Student: Which surface of the target, an Hpt domain-containing protein from Deferribacterales, does this 63-residue minibinder cover?

Target sequence: METVFIKVDKALLPYAQGYIEHVRKVCSDIVFLASNGGFEDIALLAHRMKGEGGAYGLDEVSAAGREIMNLTEAGDTEGLKSRALSLSLYLDRVKVI

Starting binder sequence: MLEKEEARKLVEEVGKDFPDYLESDVDFVFETLEKFSKVDDKEEFKKAAKVLFKNIIERRKKQ

Folding the sequences together gives this model.
């Protein structure tokens, strides 16, 4: 499995790994919520992910947030699970530099 | 470790250097850093805040 090296601003390095761990938990929460009809909670999590991911320069996280917001609006339960899992797998490969 | 009120004031001070900042940007930057802050160096915290302000303002302009 290939490592993805993501360059973040040096000033953000002390915070970025903690943020990535937080996003992994959010992905797990989204899978659970999608299976249990928690669409309003998913929308809130995705909106925060879109903004926070962008601020950290983690463009894949921000893009995932936007996509999950769209899937939530569509009521696409399987799409939500798939997107959250794909983001989690992506984050398993990320090393911030 | 910075106290929450001190950290928020530092974010407010940093934000004033950005002509397009919004008050909601201050709240966002503070909350984004506060979650994971173990930093007890004011200058390190301010550097992180500056980068977050730059990034959110720059992204807003892309729209």
């Amino acid at each position: 499995m290939e490592t993805v090296f993501i360059k973040v601003d040096k000033a953000l390095l002390p915070y970025a790994q903690g943020y990535i761990e937080h996003v992994r938990k959010v992905c797990s929460d989204i899978v659970f919520l999608a299976s249990n009809g928690g669409f309003e909670d998913i929308a809130l999590l995705a909106h925060r992910m879109k903004g926070e991911g962008g601020a950290y320069g983690l463009d894949e996280v921000s893009a995932a947030g936007r996509e999950i917001m769209n899937l939530t609006e569509a009521g696409d339960t399987e799409g939500l699970k798939s997107r959250a899992l794909s983001l989690s797998l992506y984050l398993d490969r990320v090393k911030v530099i | 470790m910075l106290e929450k009120e001190e950290a928020r004031k530092l974010v407010e001070e940093v934000g004033k250097d950005f002509p397009d900042y919004l008050e909601s940007d201050v709240d966002f930057v503070f909350e984004t850093l506060e979650k994971f802050s173990k930093v007890d160096d004011k200058e390190e915290f301010k550097k992180a805040a500056k980068v977050l302000f730059k990034n959110i303002i720059e992204r807003r302009k892309k729209q």

Tutor: It covers two mostly helical patches of the target, one including L12, Y15, Y19 and H22, the other G51, E52, G54, A55 and Y56. The binder meets them mainly with helices 2 and 3. All structures and binding effects here are computed, not measured.

Student: Each variant is compared with the best design so far, the parent sequence. What happens with binder replacements F36L and A48T? F36 in helix 2 lies against target G18, Y19 and H22, and A48 in helix 3 against target Y15.

Tutor: The variant ranks far lower and has no reliable predicted pose. Losing the ring or crowding target Y15 could be responsible.

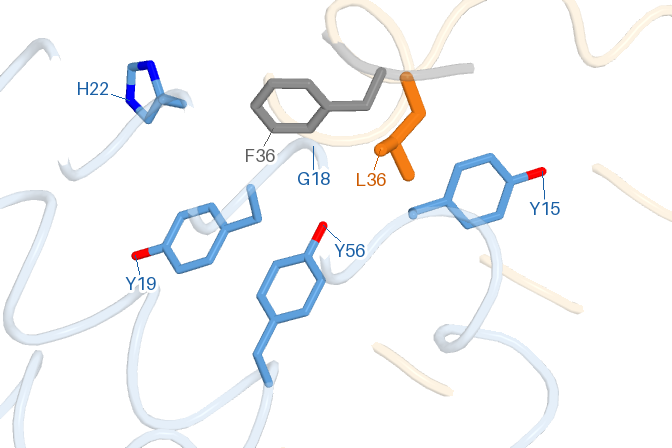
F36L is shown near target G18, Y19 and H22, with the old side chain gray, the new one orange and target residues blue. Here and below, any dashes link polar atoms that lie close in one sampled model; the description keeps to bonds found in a majority of the models.

Student: What about F28Y, T32D and K47E? F28 covers target G51, E52 and A55. T32 touches target Y56 and hydrogen-bonds to it through its own backbone, while K47 grazes target A11.

Tutor: Predicted affinity decreases sharply, and the binder's placement becomes uncertain. The added hydroxyl may fit poorly, or the aspartate may be repelled by target E52.

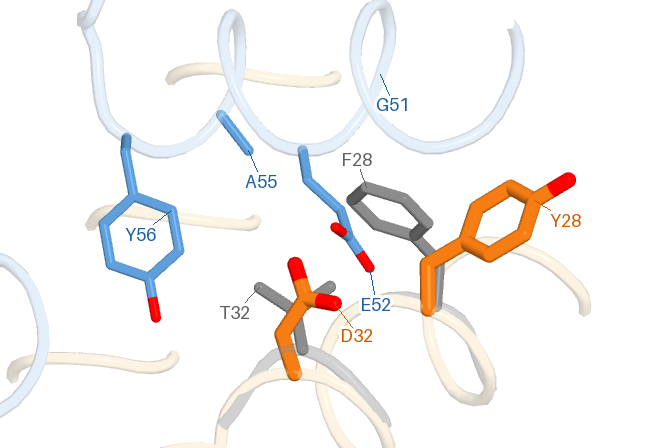
F28Y and T32D are overlaid on the parent pose beside target G51, E52, A55 and Y56.

Student: And K47E, again beside target A11, with F36H, where the phenyl ring meets target G18, Y19 and H22?

Tutor: The modelled interface improves, and both replacements enter the parent sequence. H36 still rests on target Y19 and H22 and adds a hydrogen bond to H22, while E47 hardly reaches A11. Binder E44 and F45 pick up target P14 and Y15 respectively, as binder V39 leaves Y15. A polar ring plausibly suits this partly polar patch, though its effect is not isolated.

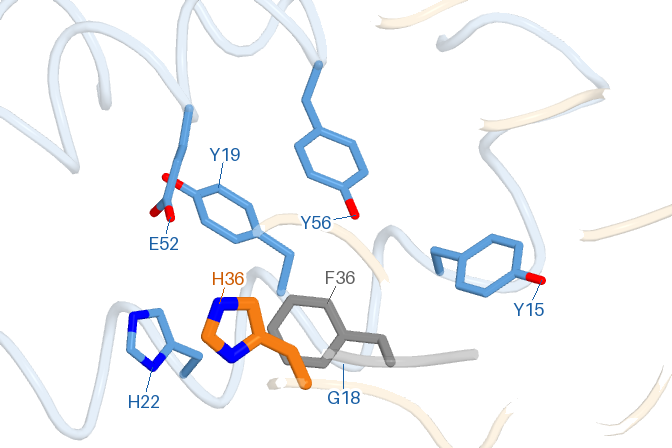
F36H is shown among target G18, Y19, H22 and Y56.

Student: How do L33R, A48P and R59Q fare? L33 and A48 both contact target Y15. R59, in helix 3, touches target G54 and hydrogen-bonds to target S62.

Tutor: The predicted effect is strongly negative, with no dependable pose. Proline may distort helix 3, and arginine brings charge to a hydrophobic contact.

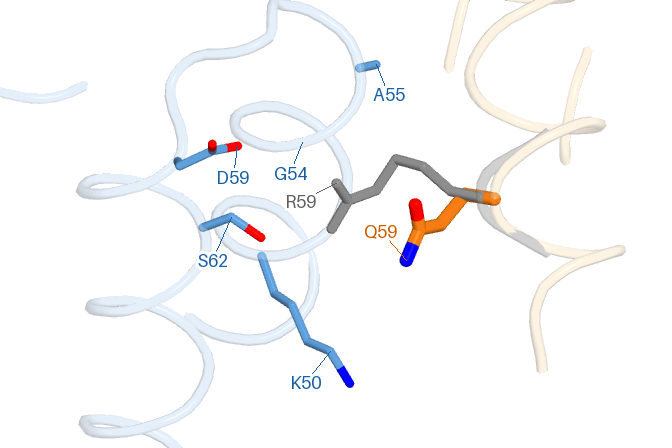
R59Q is overlaid on the parent pose near target G54, D59 and S62.

Student: Suppose E31D, in helix 2, accompanies A48Y. E31 only brushes target R48, and A48 sits against target Y15.

Tutor: The modelled interface deteriorates badly, leaving the binding arrangement unclear. Tyrosine is probably too large for the space alanine occupies, although E31D may contribute.

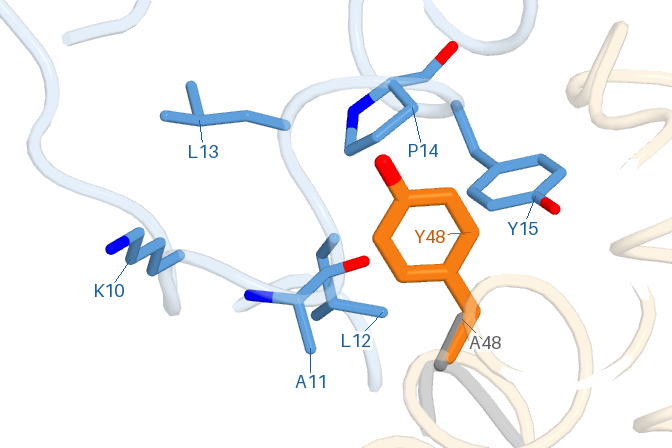
A48Y is overlaid on the parent pose near target A11, L12 and Y15.

Student: What of S24E and S37G? S24 in helix 2 has no lasting target contact, while loop residue S37 leans on target Y15.

Tutor: The ranking is essentially unchanged, so the parent sequence stays. Neither new residue holds a target contact, suggesting that the serine's contact is dispensable.

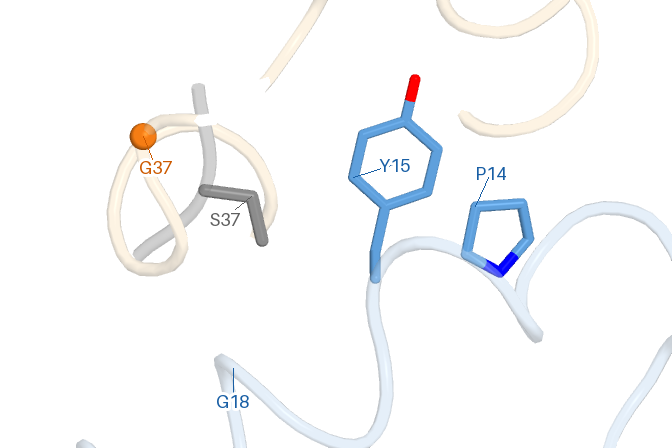
S37G is shown beside target P14, Y15 and G18.

Student: And S37I, A48W and R59N? S37 and A48 meet target Y15, and R59 reaches target G54 and S62.

Tutor: This variant ranks much lower and cannot be placed with confidence. Bulk at binder position 48 is again a suspect, but the other replacements cannot be excluded.

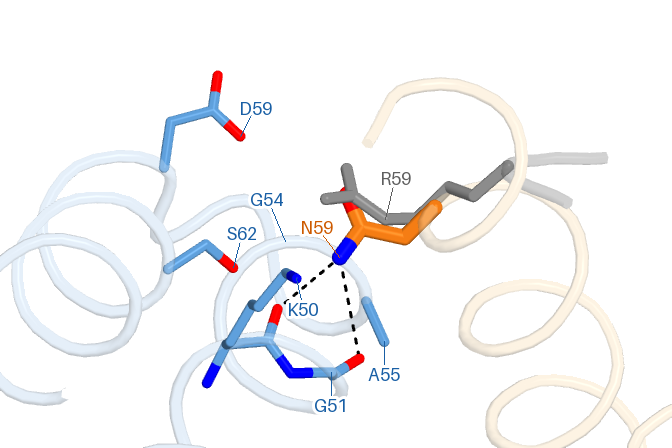
R59N is shown near target G54, D59 and S62.

Student: What if S37G and R59Q, at those same contacts, join L52M? L52 in helix 3 rests on target L12 and A55.

Tutor: Predicted affinity increases, and all three are carried forward. M52 keeps those contacts and also reaches target Y56, while binder I56 gains target A55. G37 just skims target P14 and Y15, and Q59 retains target G54 without the S62 hydrogen bond. Flexible methionine may fill this hydrophobic patch better, but the gain belongs to the combination.

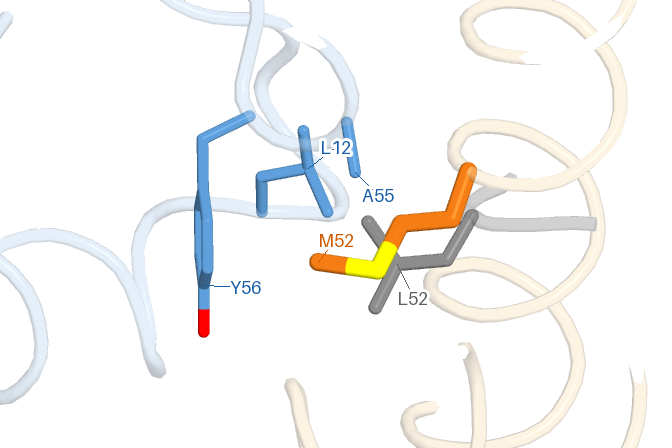
L52M is shown against target L12, A55 and Y56.

Student: How about L33F, E47F and V51I? L33 contacts target Y15, E47 grazes target A11, and V51 in helix 3 lies against target D9 and L12.

Tutor: There is a large negative predicted effect, and no trustworthy pose emerges. All three side chains grow, so crowding is plausible.

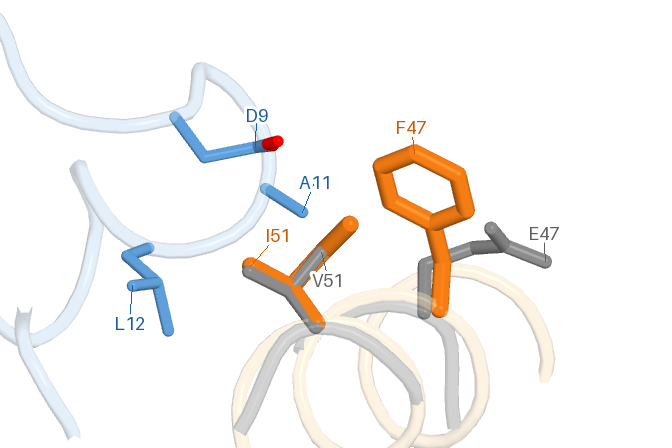
V51I and E47F are overlaid on the parent pose near target D9, A11 and L12.

Student: What follows from L33I and N55E? L33 touches target Y15, while N55 in helix 3 touches target A55 and hydrogen-bonds to its backbone.

Tutor: The variant ranks lower. Both positions keep their packing partners, but E55 lacks the hydrogen bond. That may explain the loss, since asparagine can donate a hydrogen bond to a backbone carbonyl and charged glutamate cannot.

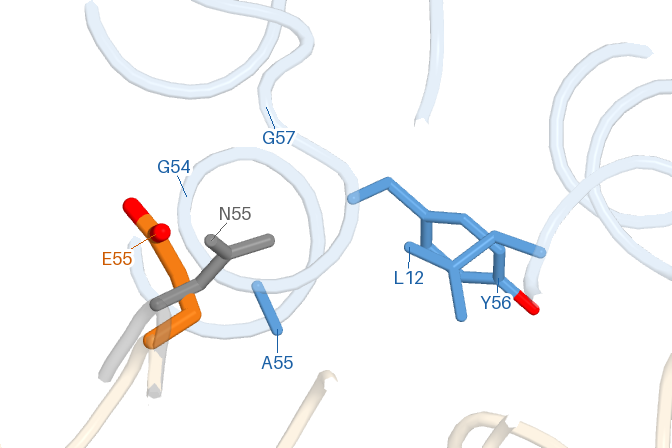
N55E is shown beside target G54, A55 and Y56.

Student: And L33V, F45M and N55T? L33 and helix 3's F45 both lean on target Y15, and N55 has that bond to target A55.

Tutor: Predicted affinity decreases steeply, and the pose is unresolved. Threonine may be too short for the backbone bond, while the other replacements may thin the packing around target Y15.

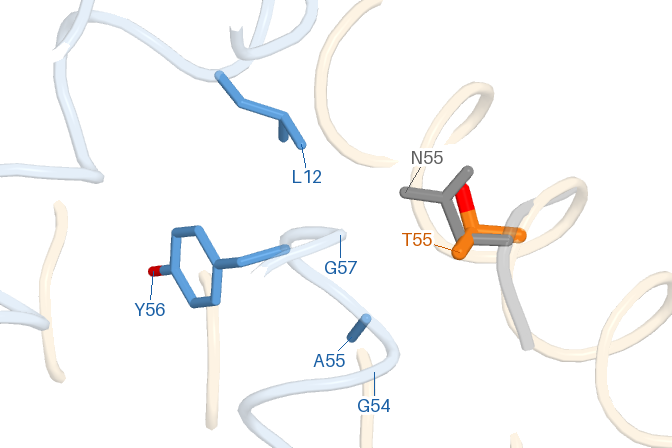
N55T is shown beside target G54, A55 and Y56.

Student: What do V51I and M52E do? V51 meets target D9 and L12, and M52 spans target L12, A55 and Y56.

Tutor: The modelled interface deteriorates severely, with no convincing placement. Burying glutamate in a hydrophobic patch is probably costly, though V51I also appears in an earlier steep loss.

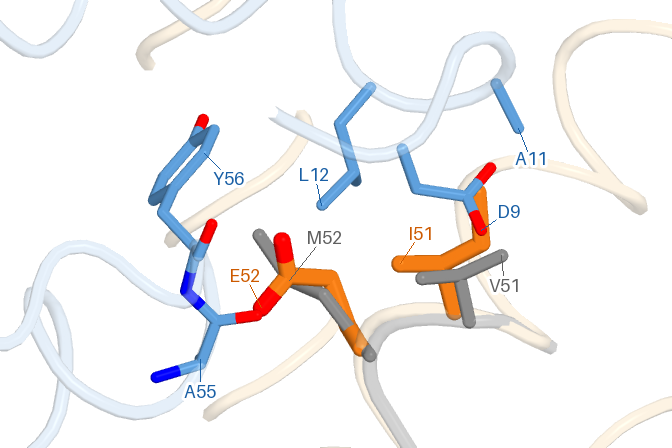
M52E and V51I are overlaid on the parent pose near target D9, L12, A55 and Y56.

Student: Consider T32Q and I56V. T32 now contacts target E52 as well as Y56, keeping its backbone bond, and I56 in helix 3 touches target A55.

Tutor: The predicted effect is positive, making this the parent sequence. Q32 hydrogen-bonds to target E52 and Y56, and V56 keeps target A55. Binder Q59 gains a hydrogen bond to the target G51 backbone, and V39 regains target Y15. Binder F28, E44 and F45 lose target G51, P14 and Y15 respectively. Glutamine's longer reach may help, although neither replacement is seen alone.

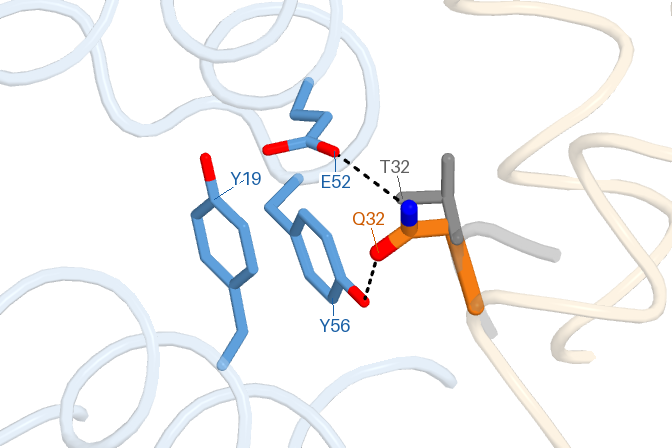
T32Q is shown with target Y19, E52 and Y56.

Student: What about A7K and G15A in binder helix 1, with F53L in helix 3? None of these positions steadily touches the target.

Tutor: The variant ranks higher, and all three are kept. The new residues also lack steady contacts, but binder E47 settles against target A11 and M52 renews its contact with target L12. The contacts do not explain how these replacements help, so the effect may be indirect.

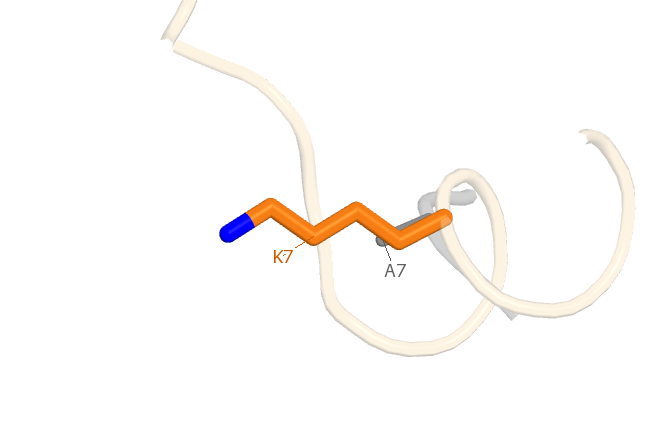
A7K is shown with no target residue near enough to draw.

Student: And K35R with E47D? K35 in helix 2 brushes target H22, and E47 rests on target A11.

Tutor: Predicted affinity stays about level, and neither is adopted. R35 has no persistent contact and D47 scarcely reaches target A11, so these contacts seem to matter little.

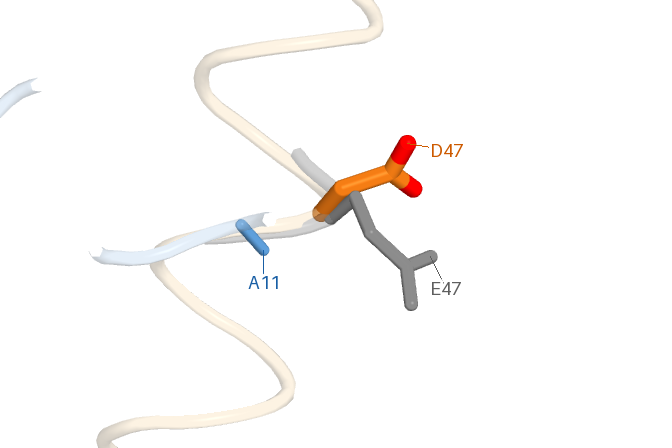
E47D is shown beside target A11.

Student: How do A48V and V51S compare? A48 lies against target Y15, and V51 against target D9 and L12.

Tutor: They rank far lower, without a reliable pose. Branched valine may crowd target Y15, while serine would give up hydrophobic contact with L12.

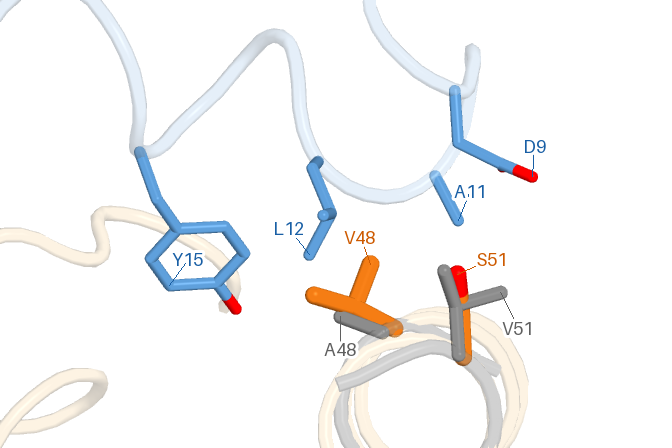
A48V and V51S are overlaid on the parent pose near target D9, L12 and Y15.

Student: What of D17E in helix 1, F30H in helix 2 and K38N in the loop, all at positions without steady target contacts?

Tutor: The predicted effect is roughly neutral, and the parent sequence stands. The new residues likewise stay off the target, which probably explains it.

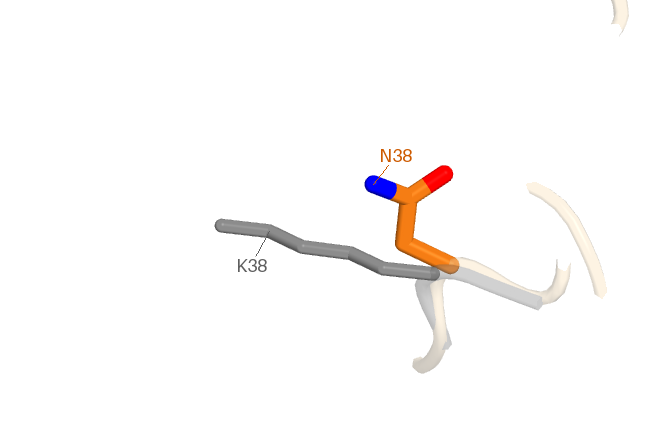
K38N is shown with no target residue near enough to draw.

Student: And F28R with Q32R? F28 covers target E52 and A55, while Q32 now touches and hydrogen-bonds to just target Y56.

Tutor: The modelled interface deteriorates greatly. R28 makes no lasting contact, while R32 lies against target E52 and bonds to Y56 through its own backbone. Binder H36 gains target Y56, and E47 loses target A11. Losing the phenyl ring and the glutamine's contacts likely outweighs any attraction to target E52.

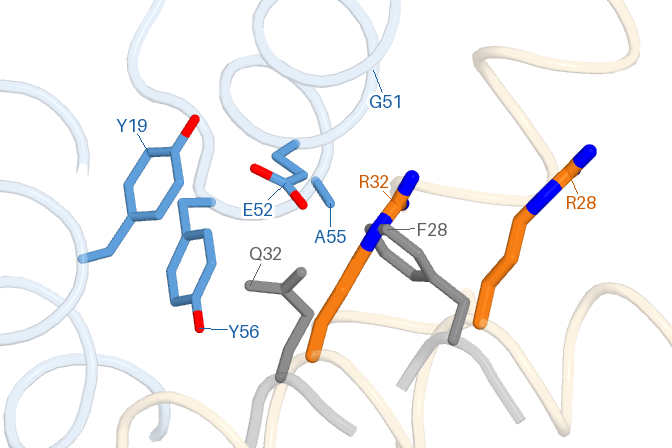
Q32R and F28R are shown near target E52, A55 and Y56.

Student: Which design is best overall?

Tutor: The one carrying A7K, G15A, T32Q, F36H, S37G, K47E, L52M, F53L, I56V and R59Q. It ranks far higher than the start, and its interface is predicted with confidence.

Final binder sequence: MLEKEEKRKLVEEVAKDFPDYLESDVDFVFEQLEKHGKVDDKEEFKEAAKVMLKNVIEQRKKQ

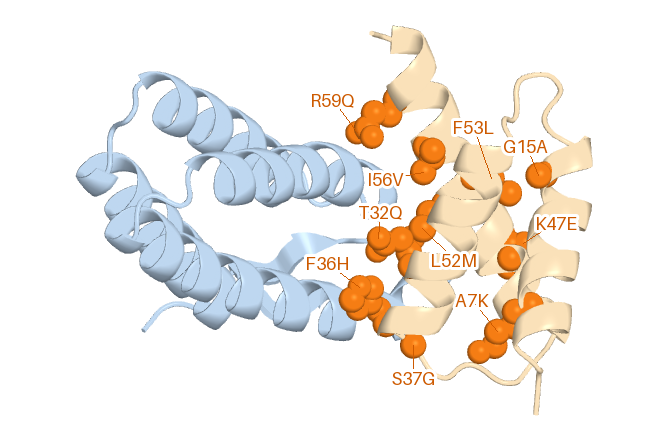
The final complex shows the target in pale blue and the binder in pale orange, with side chains that differ from the start as orange spheres.

Student: So what does this target want from a binder?

Tutor: The predictions favor a closely fitted hydrophobic center: binder L33 and a small A48 against target Y15, V51 against target L12, M52 across target L12, A55 and Y56, and F28 over target E52 and A55. Around it they favor neutral hydrogen-bonding side chains. In the final model, binder Q32 bonds to target Y56, while H36, N55 and Q59 bond to the target backbone at G18, A55 and G51 respectively, and the H36 ring also covers target Y19 and H22.

They disfavor larger residues or proline at binder position 48, charge at 28, 32, 33, 52 or 55, and the replacements seen at 33, 51 and 55, even conservative ones. Because every variant combines replacements, these preferences for individual positions remain inferences.